# Designing a minibinder for a basic, aromatic site on an MmcQ/YjbR protein

A surface that mixes aromatic rings with positive charges poses a double problem: a binder has to cover the nonpolar groups without stranding the charged ones away from water or a partner. The site considered here, on an MmcQ/YjbR family DNA-binding protein from Lactobacillales, was of this kind, and much of it lay in loops. All structures and effects on binding described below were inferred by computation, not observed in experiments.

The target had the sequence: MTTREEVLSYVENNYQTKPEMTFKKFPTYCILRHKDNNKWYGLIMNVSKRKIGIASDELIDILDVKVETELIGALLQKEGYHPGYHMNKERWVSIDLNSISEFTEIKEMIDNSFKMTS

The starting design, a helical minibinder of 91 residues, was: MSDREEILELLRELERALKRYPEEEMRELKRLVREARRNPDDERLIMRFARAARKVDDAQLNFLGAPLRVAVVRYARRRRGGGGGGEEEEE

Predicted structure:
Amino acid sequence: MTTREEVLSYVENNYQTKPEMTFKKFPTYCILRHKDNNKWYGLIMNVSKRKIGIASDELIDILDVKVETELIGALLQKEGYHPGYHMNKERWVSIDLNSISEFTEIKEMIDNSFKMTS
Amino acid sequence: MSDREEILELLRELERALKRYPEEEMRELKRLVREARRNPDDERLIMRFARAARKVDDAQLNFLGAPLRVAVVRYARRRRGGGGGGEEEEE
């Protein structure tokens, strides 16, 4: 299953991103930021499933990424995809990382978000 | 830190994020954040800013708008002398 460590390794190696954990109230939240324009292209959060609408106190790692607005409806029908927590839900989704078996799928979502926030 | 100090800190971070955009972009949000920083007791103004920040095409502005709304509501309630139960953070 896909882990936050795989995501962090990928963005450090591929985009030279130095993940930022700067929120005092949320020390495990990790910002993925462009070096050249400082925009966020991703955010990793450890949250209760309750924050994504599931009646459970289980903690999960979600990855927020930007997507094409036209694709939101289709993406939200896929297992592990949820409306973008803390984000404009017309442009962002939250992905439950452990629910995705193939890192290649997460890699493609990251690459697309990076491109769209350039 | 006090609720008022938290509001001011969040507004300062939001203004810093907005300043990364060229002068001609995000003009209304830039105006609102400056007004909010000058008027940290003005619940309506800060809520208007926070709601607008949640809708723009920028993840940092979206994210910080949520804790700002929570802090403003909590601060306003405490000034009214209430301070009952805490409120849960909303999406």

Binder helix 4 lay across the site, with Phe63 among the target's Phe23, Tyr29, Trp40, Leu43 and His86, and Asn62 against the target's Met87 and Asn88. In the preceding binder loop, Asp57 formed salt bridges with the target's Lys66 and Arg91. A script chose the substitutions, all in the binder. Each design was made from and compared with the best one so far, called the reference, which was initially the starting design.

## Beside the target's Asn88 loop

With valine in place of Arg54, in helix 3, the design ranked worse. The arginine had been close to the target's Lys89, a potential repulsion, whereas valine only grazed the target's Asn88. However, the salt bridge from binder Glu91 to that same lysine disappeared, which may have outweighed any relief.

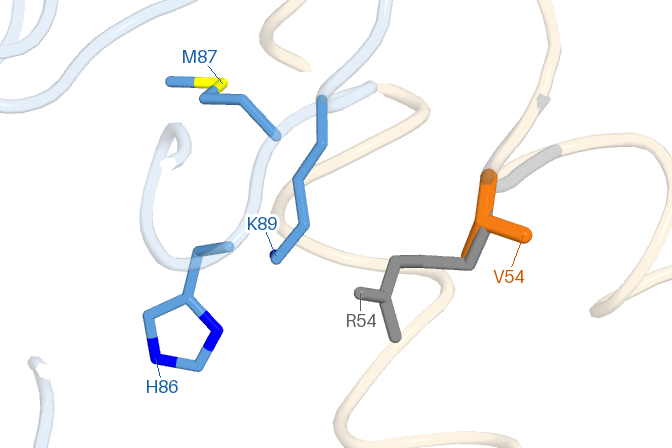
Valine in place of Arg54 near the target's His86, Met87 and Lys89, with the old side chain gray, the new one orange and target residues blue. Only one of the repeated predictions is pictured each time, with dashes for its possible hydrogen bonds; the text goes by what most predictions agree on, which may be fewer bonds.

Leucine in place of Asn62 made predicted binding far weaker. Asparagine had rested on the target's Met87 and Asn88 and formed a hydrogen bond to the Asn88 backbone. Leucine is similar in size but its side chain cannot make that bond, a plausible cause of the loss, although the design could not be placed reliably on the target.

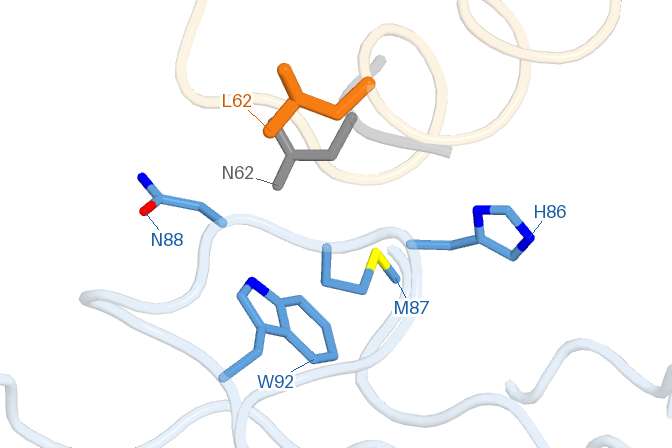
Leucine in place of Asn62, with the target's His86, Met87, Asn88 and Trp92.

## The aromatic patch and its rim

Phenylalanine in place of Gln60, in helix 4, brought a large predicted loss. The ring kept glutamine's contact with the target's Trp40 and also reached its Phe23. Elsewhere, binder Lys55 lost its backbone hydrogen bond to the target's Asn88, and binder Arg20 left the target's Asn38. The bulkier residue may have been accommodated at the expense of the surrounding fit.

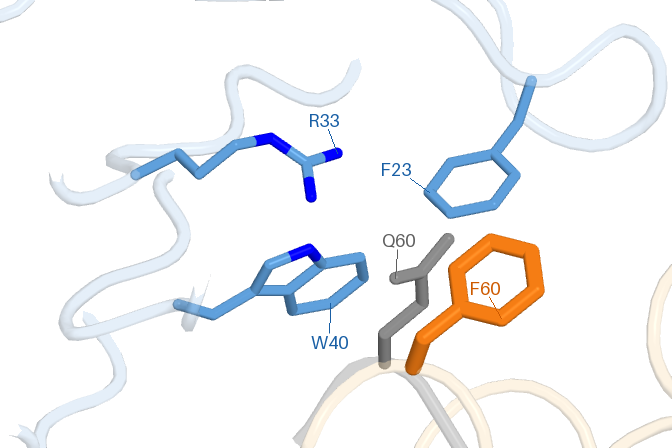
Phenylalanine in place of Gln60, with the target's Phe23, Arg33 and Trp40.

The design with tryptophan in place of Phe63 ranked worse. The larger ring retained the old neighbours and added the target's Phe26 and Met87. A hydrogen bond to the target's His86 remained, but no longer joined backbone to backbone, and binder Glu91 lost its salt bridge. Wider coverage apparently did not repay the altered geometry.

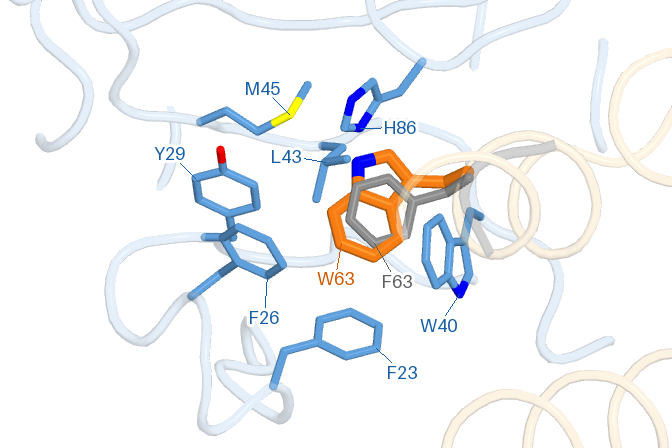
Tryptophan in place of Phe63, among the target's Phe23, Phe26, Tyr29, Trp40, Leu43, Met45 and His86.

When methionine in place of Phe63 was combined with histidine in place of Glu89, predicted binding was far weaker. The binder took a different pose, in which methionine touched the target's Phe23, Phe26, Tyr29 and His86 but missed Trp40 and Leu43. In the binder's tail, histidine gave up the faint contacts of Glu89. Losing the flat, rigid ring seemed the likelier cause, although the substitutions were not separated.

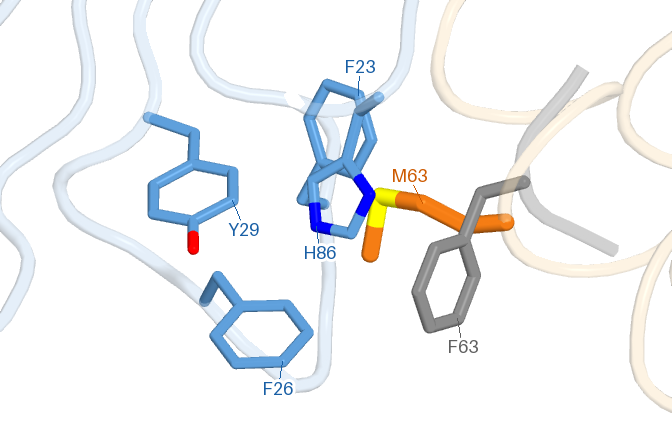
Methionine in place of Phe63, with the old binder laid onto the new pose beside the target's Phe23, Phe26, Tyr29 and His86.

Glutamine in place of Tyr21, together with tyrosine in place of Ala59, ranked far worse. Tyr21 had leaned from a binder loop onto the target's Lys39, while Ala59 in helix 4 had fitted against the target's Trp40, Met87 and Trp92. Tyrosine may have been too large for a space that held a methyl group, but no dependable pose emerged, and either substitution could have contributed.

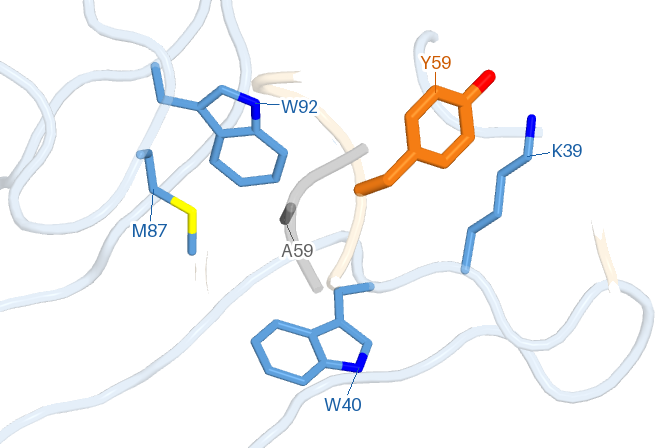
Tyrosine in place of Ala59, with the variant laid onto the earlier design's pose beside the target's Lys39, Trp40, Met87 and Trp92.

Tryptophan in place of Glu6, in helix 1, gave a large predicted loss. A salt bridge to the target's Lys25 was exchanged for packing against its Phe23, Lys25 and Phe26. Binder Lys55 also lost its hydrogen bond to the target's Asn88, and binder Asn62 its packing there, suggesting that the cost extended beyond the missing charge pair.

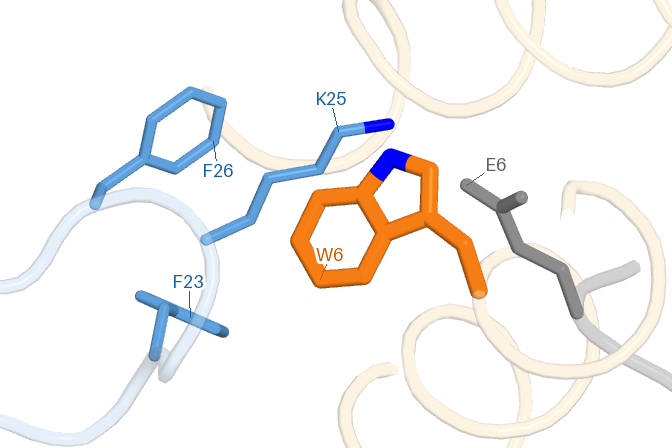
Tryptophan in place of Glu6, with the target's Phe23, Lys25 and Phe26.

With glycine in place of Ala59 and glutamate in place of Gln60, the design ranked better and became the reference. Glutamate stayed against the target's Trp40, as glutamine had, and added a salt bridge to its Arg33. Glycine only brushed the target residues on which alanine had rested, and binder Arg74 was no longer near the like charge of the target's Lys25. A complementary charge on a side chain of unchanged shape offered a reasonable explanation, but neither substitution was tested alone. Both were carried forward.

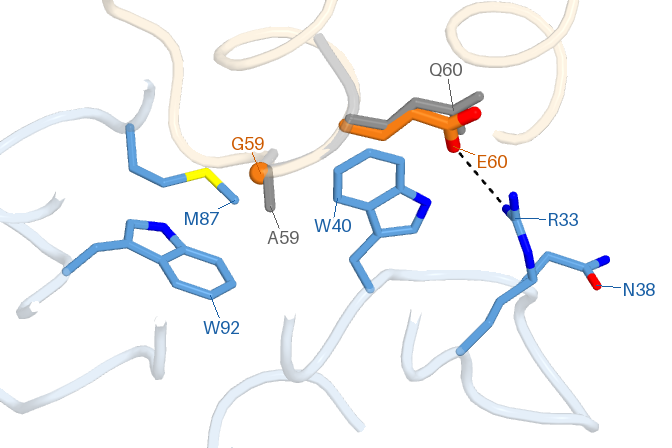
Glycine in place of Ala59 and glutamate in place of Gln60, with the target's Arg33, Asn38, Trp40, Met87 and Trp92.

## Polar contacts where helices 3 and 4 meet

Asparagine in place of Asp42, paired with glutamine in place of Asn62, made predicted binding far weaker. Binder position 42, in a loop, had no lasting contact with the target in either form. Gln62 still bonded to the backbone of the target's Asn88 but no longer lay against that residue or Met87, and the backbone hydrogen bonds of binder Lys55 and Phe63 were lost. The extra methylene may have held the target loop too far away.

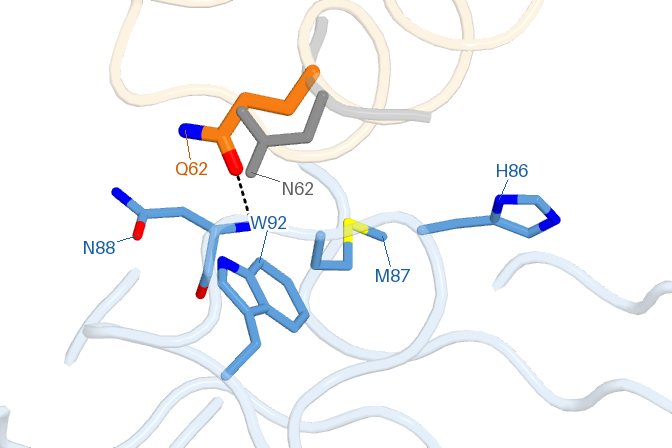
Glutamine in place of Asn62, with the target's His86, Met87, Asn88 and Trp92.

The design carrying tryptophan in place of Arg54 and aspartate in place of Glu60 ranked far worse. Arginine had lightly touched the target's His86 and Asn88, whereas tryptophan found no steady partner. Aspartate kept the bridge to the target's Arg33 and added a hydrogen bond to its Trp40, but binder Lys55 and Asn62 lost their bonds to the target's Asn88. The shorter acid may have pulled the binder out of register, though the tryptophan could also have been responsible.

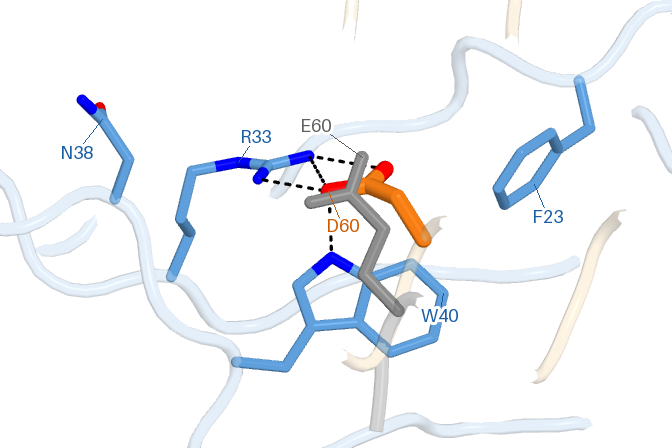
Aspartate in place of Glu60, with the target's Phe23, Arg33, Asn38 and Trp40.

Arginine in place of Lys55, in helix 3, left predicted binding essentially unchanged and was not kept. Both residues bonded to the target's Asn88 through their backbone, which presumably made the choice of basic side chain unimportant.

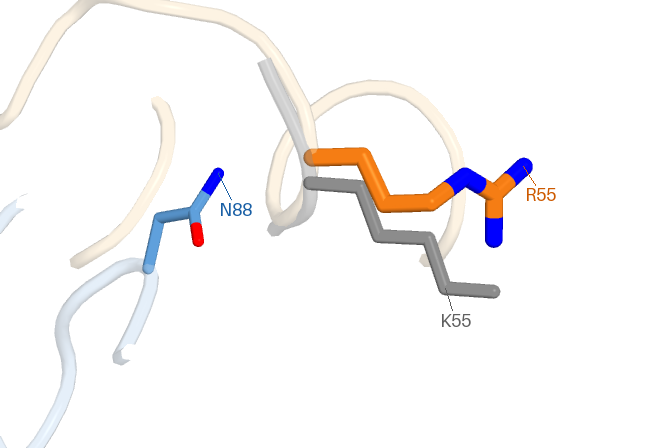
Arginine in place of Lys55, beside the target's Asn88.

Glutamate in place of Asp57 caused a large predicted loss. The salt bridges to the target's Lys66 and Arg91 survived, and new backbone hydrogen bonds joined binder Glu57 to the target's Trp92 and binder Val56 to its Asn88. These contacts did not explain the result.

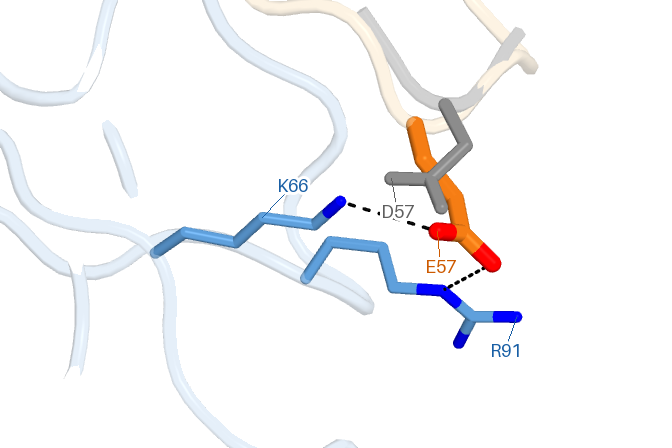
Glutamate in place of Asp57, with the target's Lys66 and Arg91.

## Helix 1 and the surroundings of the target's His86

With histidine in place of Glu13, in helix 1, the design ranked about level with the reference, which was retained. Neither residue engaged the target steadily. New contacts from binder Phe63 and Leu64 to the target's Phe26 and Phe23, respectively, came alongside the return of binder Arg74 toward the target's Lys25.

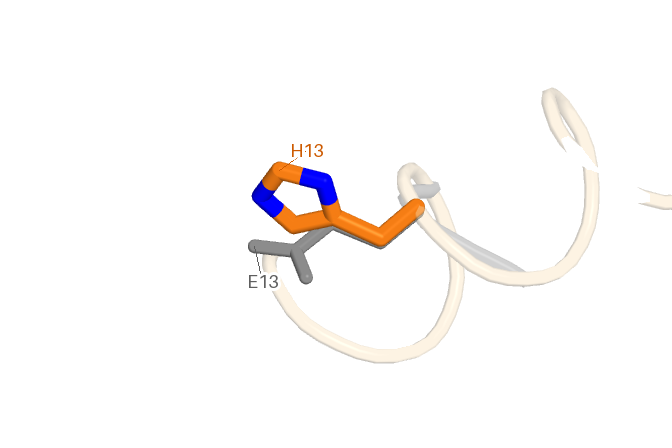
Histidine in place of Glu13, with no target residue close enough to be drawn.

Threonine in place of Pro67, in helix 4, produced a predicted gain, and this design became the reference. Proline had made no persistent contact, whereas threonine formed a hydrogen bond to the target's His86. Glu90 in the binder's tail also settled against that histidine and bonded to it, while binder Tyr21 left the target's Lys39. The gain may have come from the new polar contacts, from restoring the backbone NH that proline denies a helix, or from both.

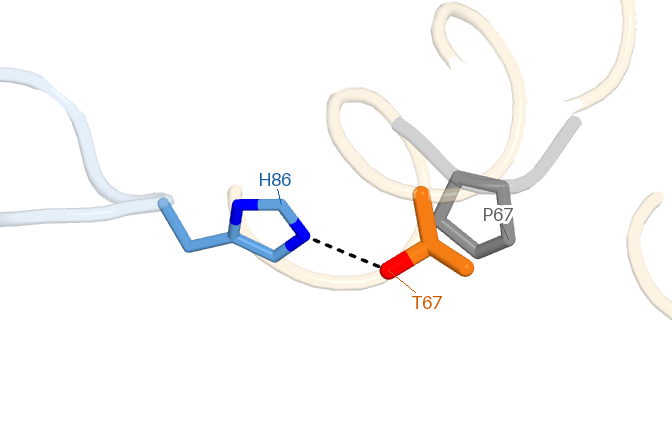
Threonine in place of Pro67, beside the target's His86.

Histidine in place of Glu13, now with aspartate in place of Glu87, made no appreciable difference to the ranking, and neither was kept. The histidine just reached the target's Thr22, and binder position 87, in the tail, had no regular partner with either acid.

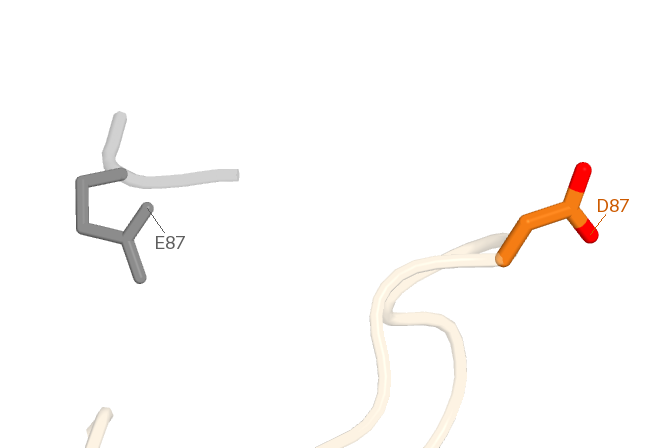
Aspartate in place of Glu87, with the old binder laid onto the new pose and no target residue near enough to be drawn.

Aspartate in place of Glu9, in helix 1, gave neither a predicted gain nor a loss, so the reference stood. Shortening the acid removed only a glancing contact with the target's Lys24, which had probably contributed little.

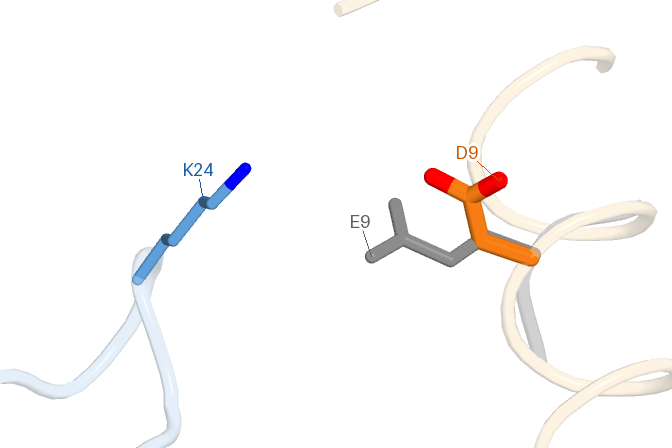
Aspartate in place of Glu9, near the target's Lys24.

For histidine in place of Glu13 combined with lysine in place of Arg16, predicted binding was again about the same, and the pair was set aside. Neither helix 1 position held a stable contact with the target before or after.

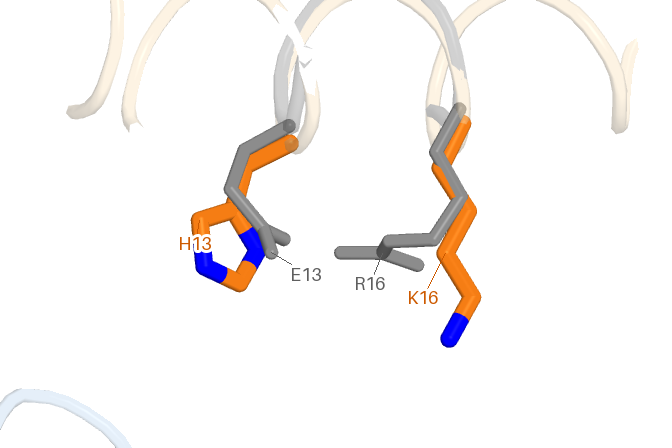
Histidine in place of Glu13 and lysine in place of Arg16, with no target residue within drawing distance.

Arginine in place of Lys55, tried this time with Thr67 present, ranked on a par with the reference and was not adopted. The backbone hydrogen bond to the target's Asn88 persisted as before.

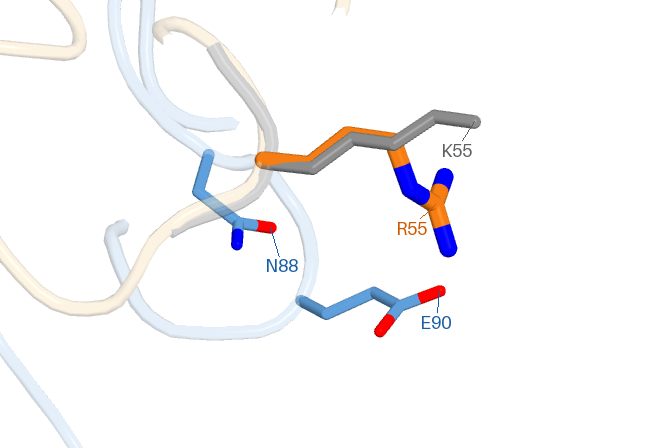
Arginine in place of Lys55, with the target's Asn88 and Glu90.

Asparagine in place of Val70, in helix 4, left the ranking much as it was and was not carried forward. Valine had had no consistent contact, and asparagine merely skimmed the target's His86. Binder Glu90 lost its hold on that histidine, suggesting that this tail contact was dispensable.

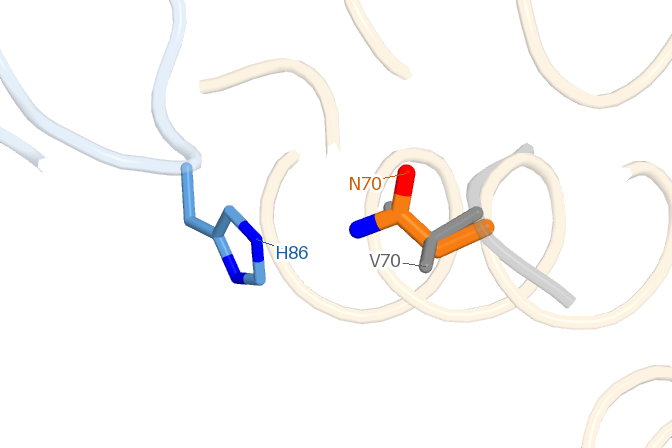
Asparagine in place of Val70, near the target's His86.

## The interface as a whole

The best design carried glycine in place of Ala59, glutamate in place of Gln60 and threonine in place of Pro67. It ranked far better than the start, and its interface was predicted with confidence.

Its sequence was: MSDREEILELLRELERALKRYPEEEMRELKRLVREARRNPDDERLIMRFARAARKVDDGELNFLGATLRVAVVRYARRRRGGGGGGEEEEE

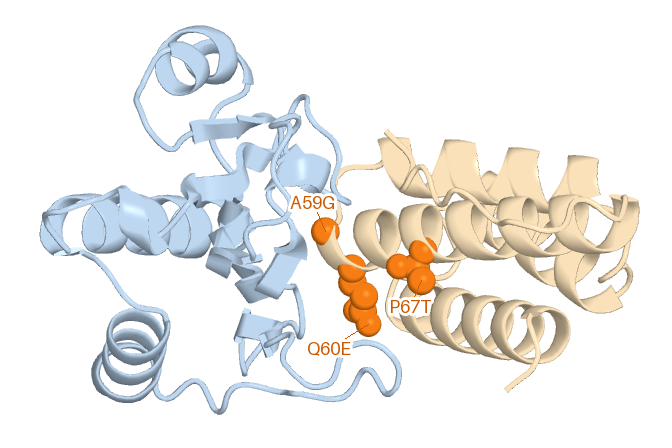
The whole final complex, with the target pale blue, the binder pale orange and the side chains that differ from the start as orange spheres.

The predictions favored an aromatic centre surrounded by closely fitted polar residues. At binder position 63, phenylalanine suited the patch around the target's Trp40 best among the residues tried. Asparagine at 62 and the backbone at 55 held the target's Asn88, and threonine at 67 supplied a hydrogen bond to its His86. Acids were favored opposite the target's basic residues: binder Glu6 for Lys25, binder Asp57 for Lys66 and Arg91, and binder Glu60, introduced together with Gly59, for Arg33.

The predictions argued against large aromatic substitutions at binder positions 6 and 60, tryptophan at 63, leucine at 62, valine at 54 and a longer acid at 57. Paired substitutions also cast doubt on bulk at 59, a shorter acid at 60 and a longer amide at 62. The substitutions tried at peripheral positions 9, 13, 16, 70 and 87 mattered little. Overall, the predictions favored matching charge and side-chain length, with the hydrogen bonds to the target's His86 and Asn88 intact, over adding nonpolar surface.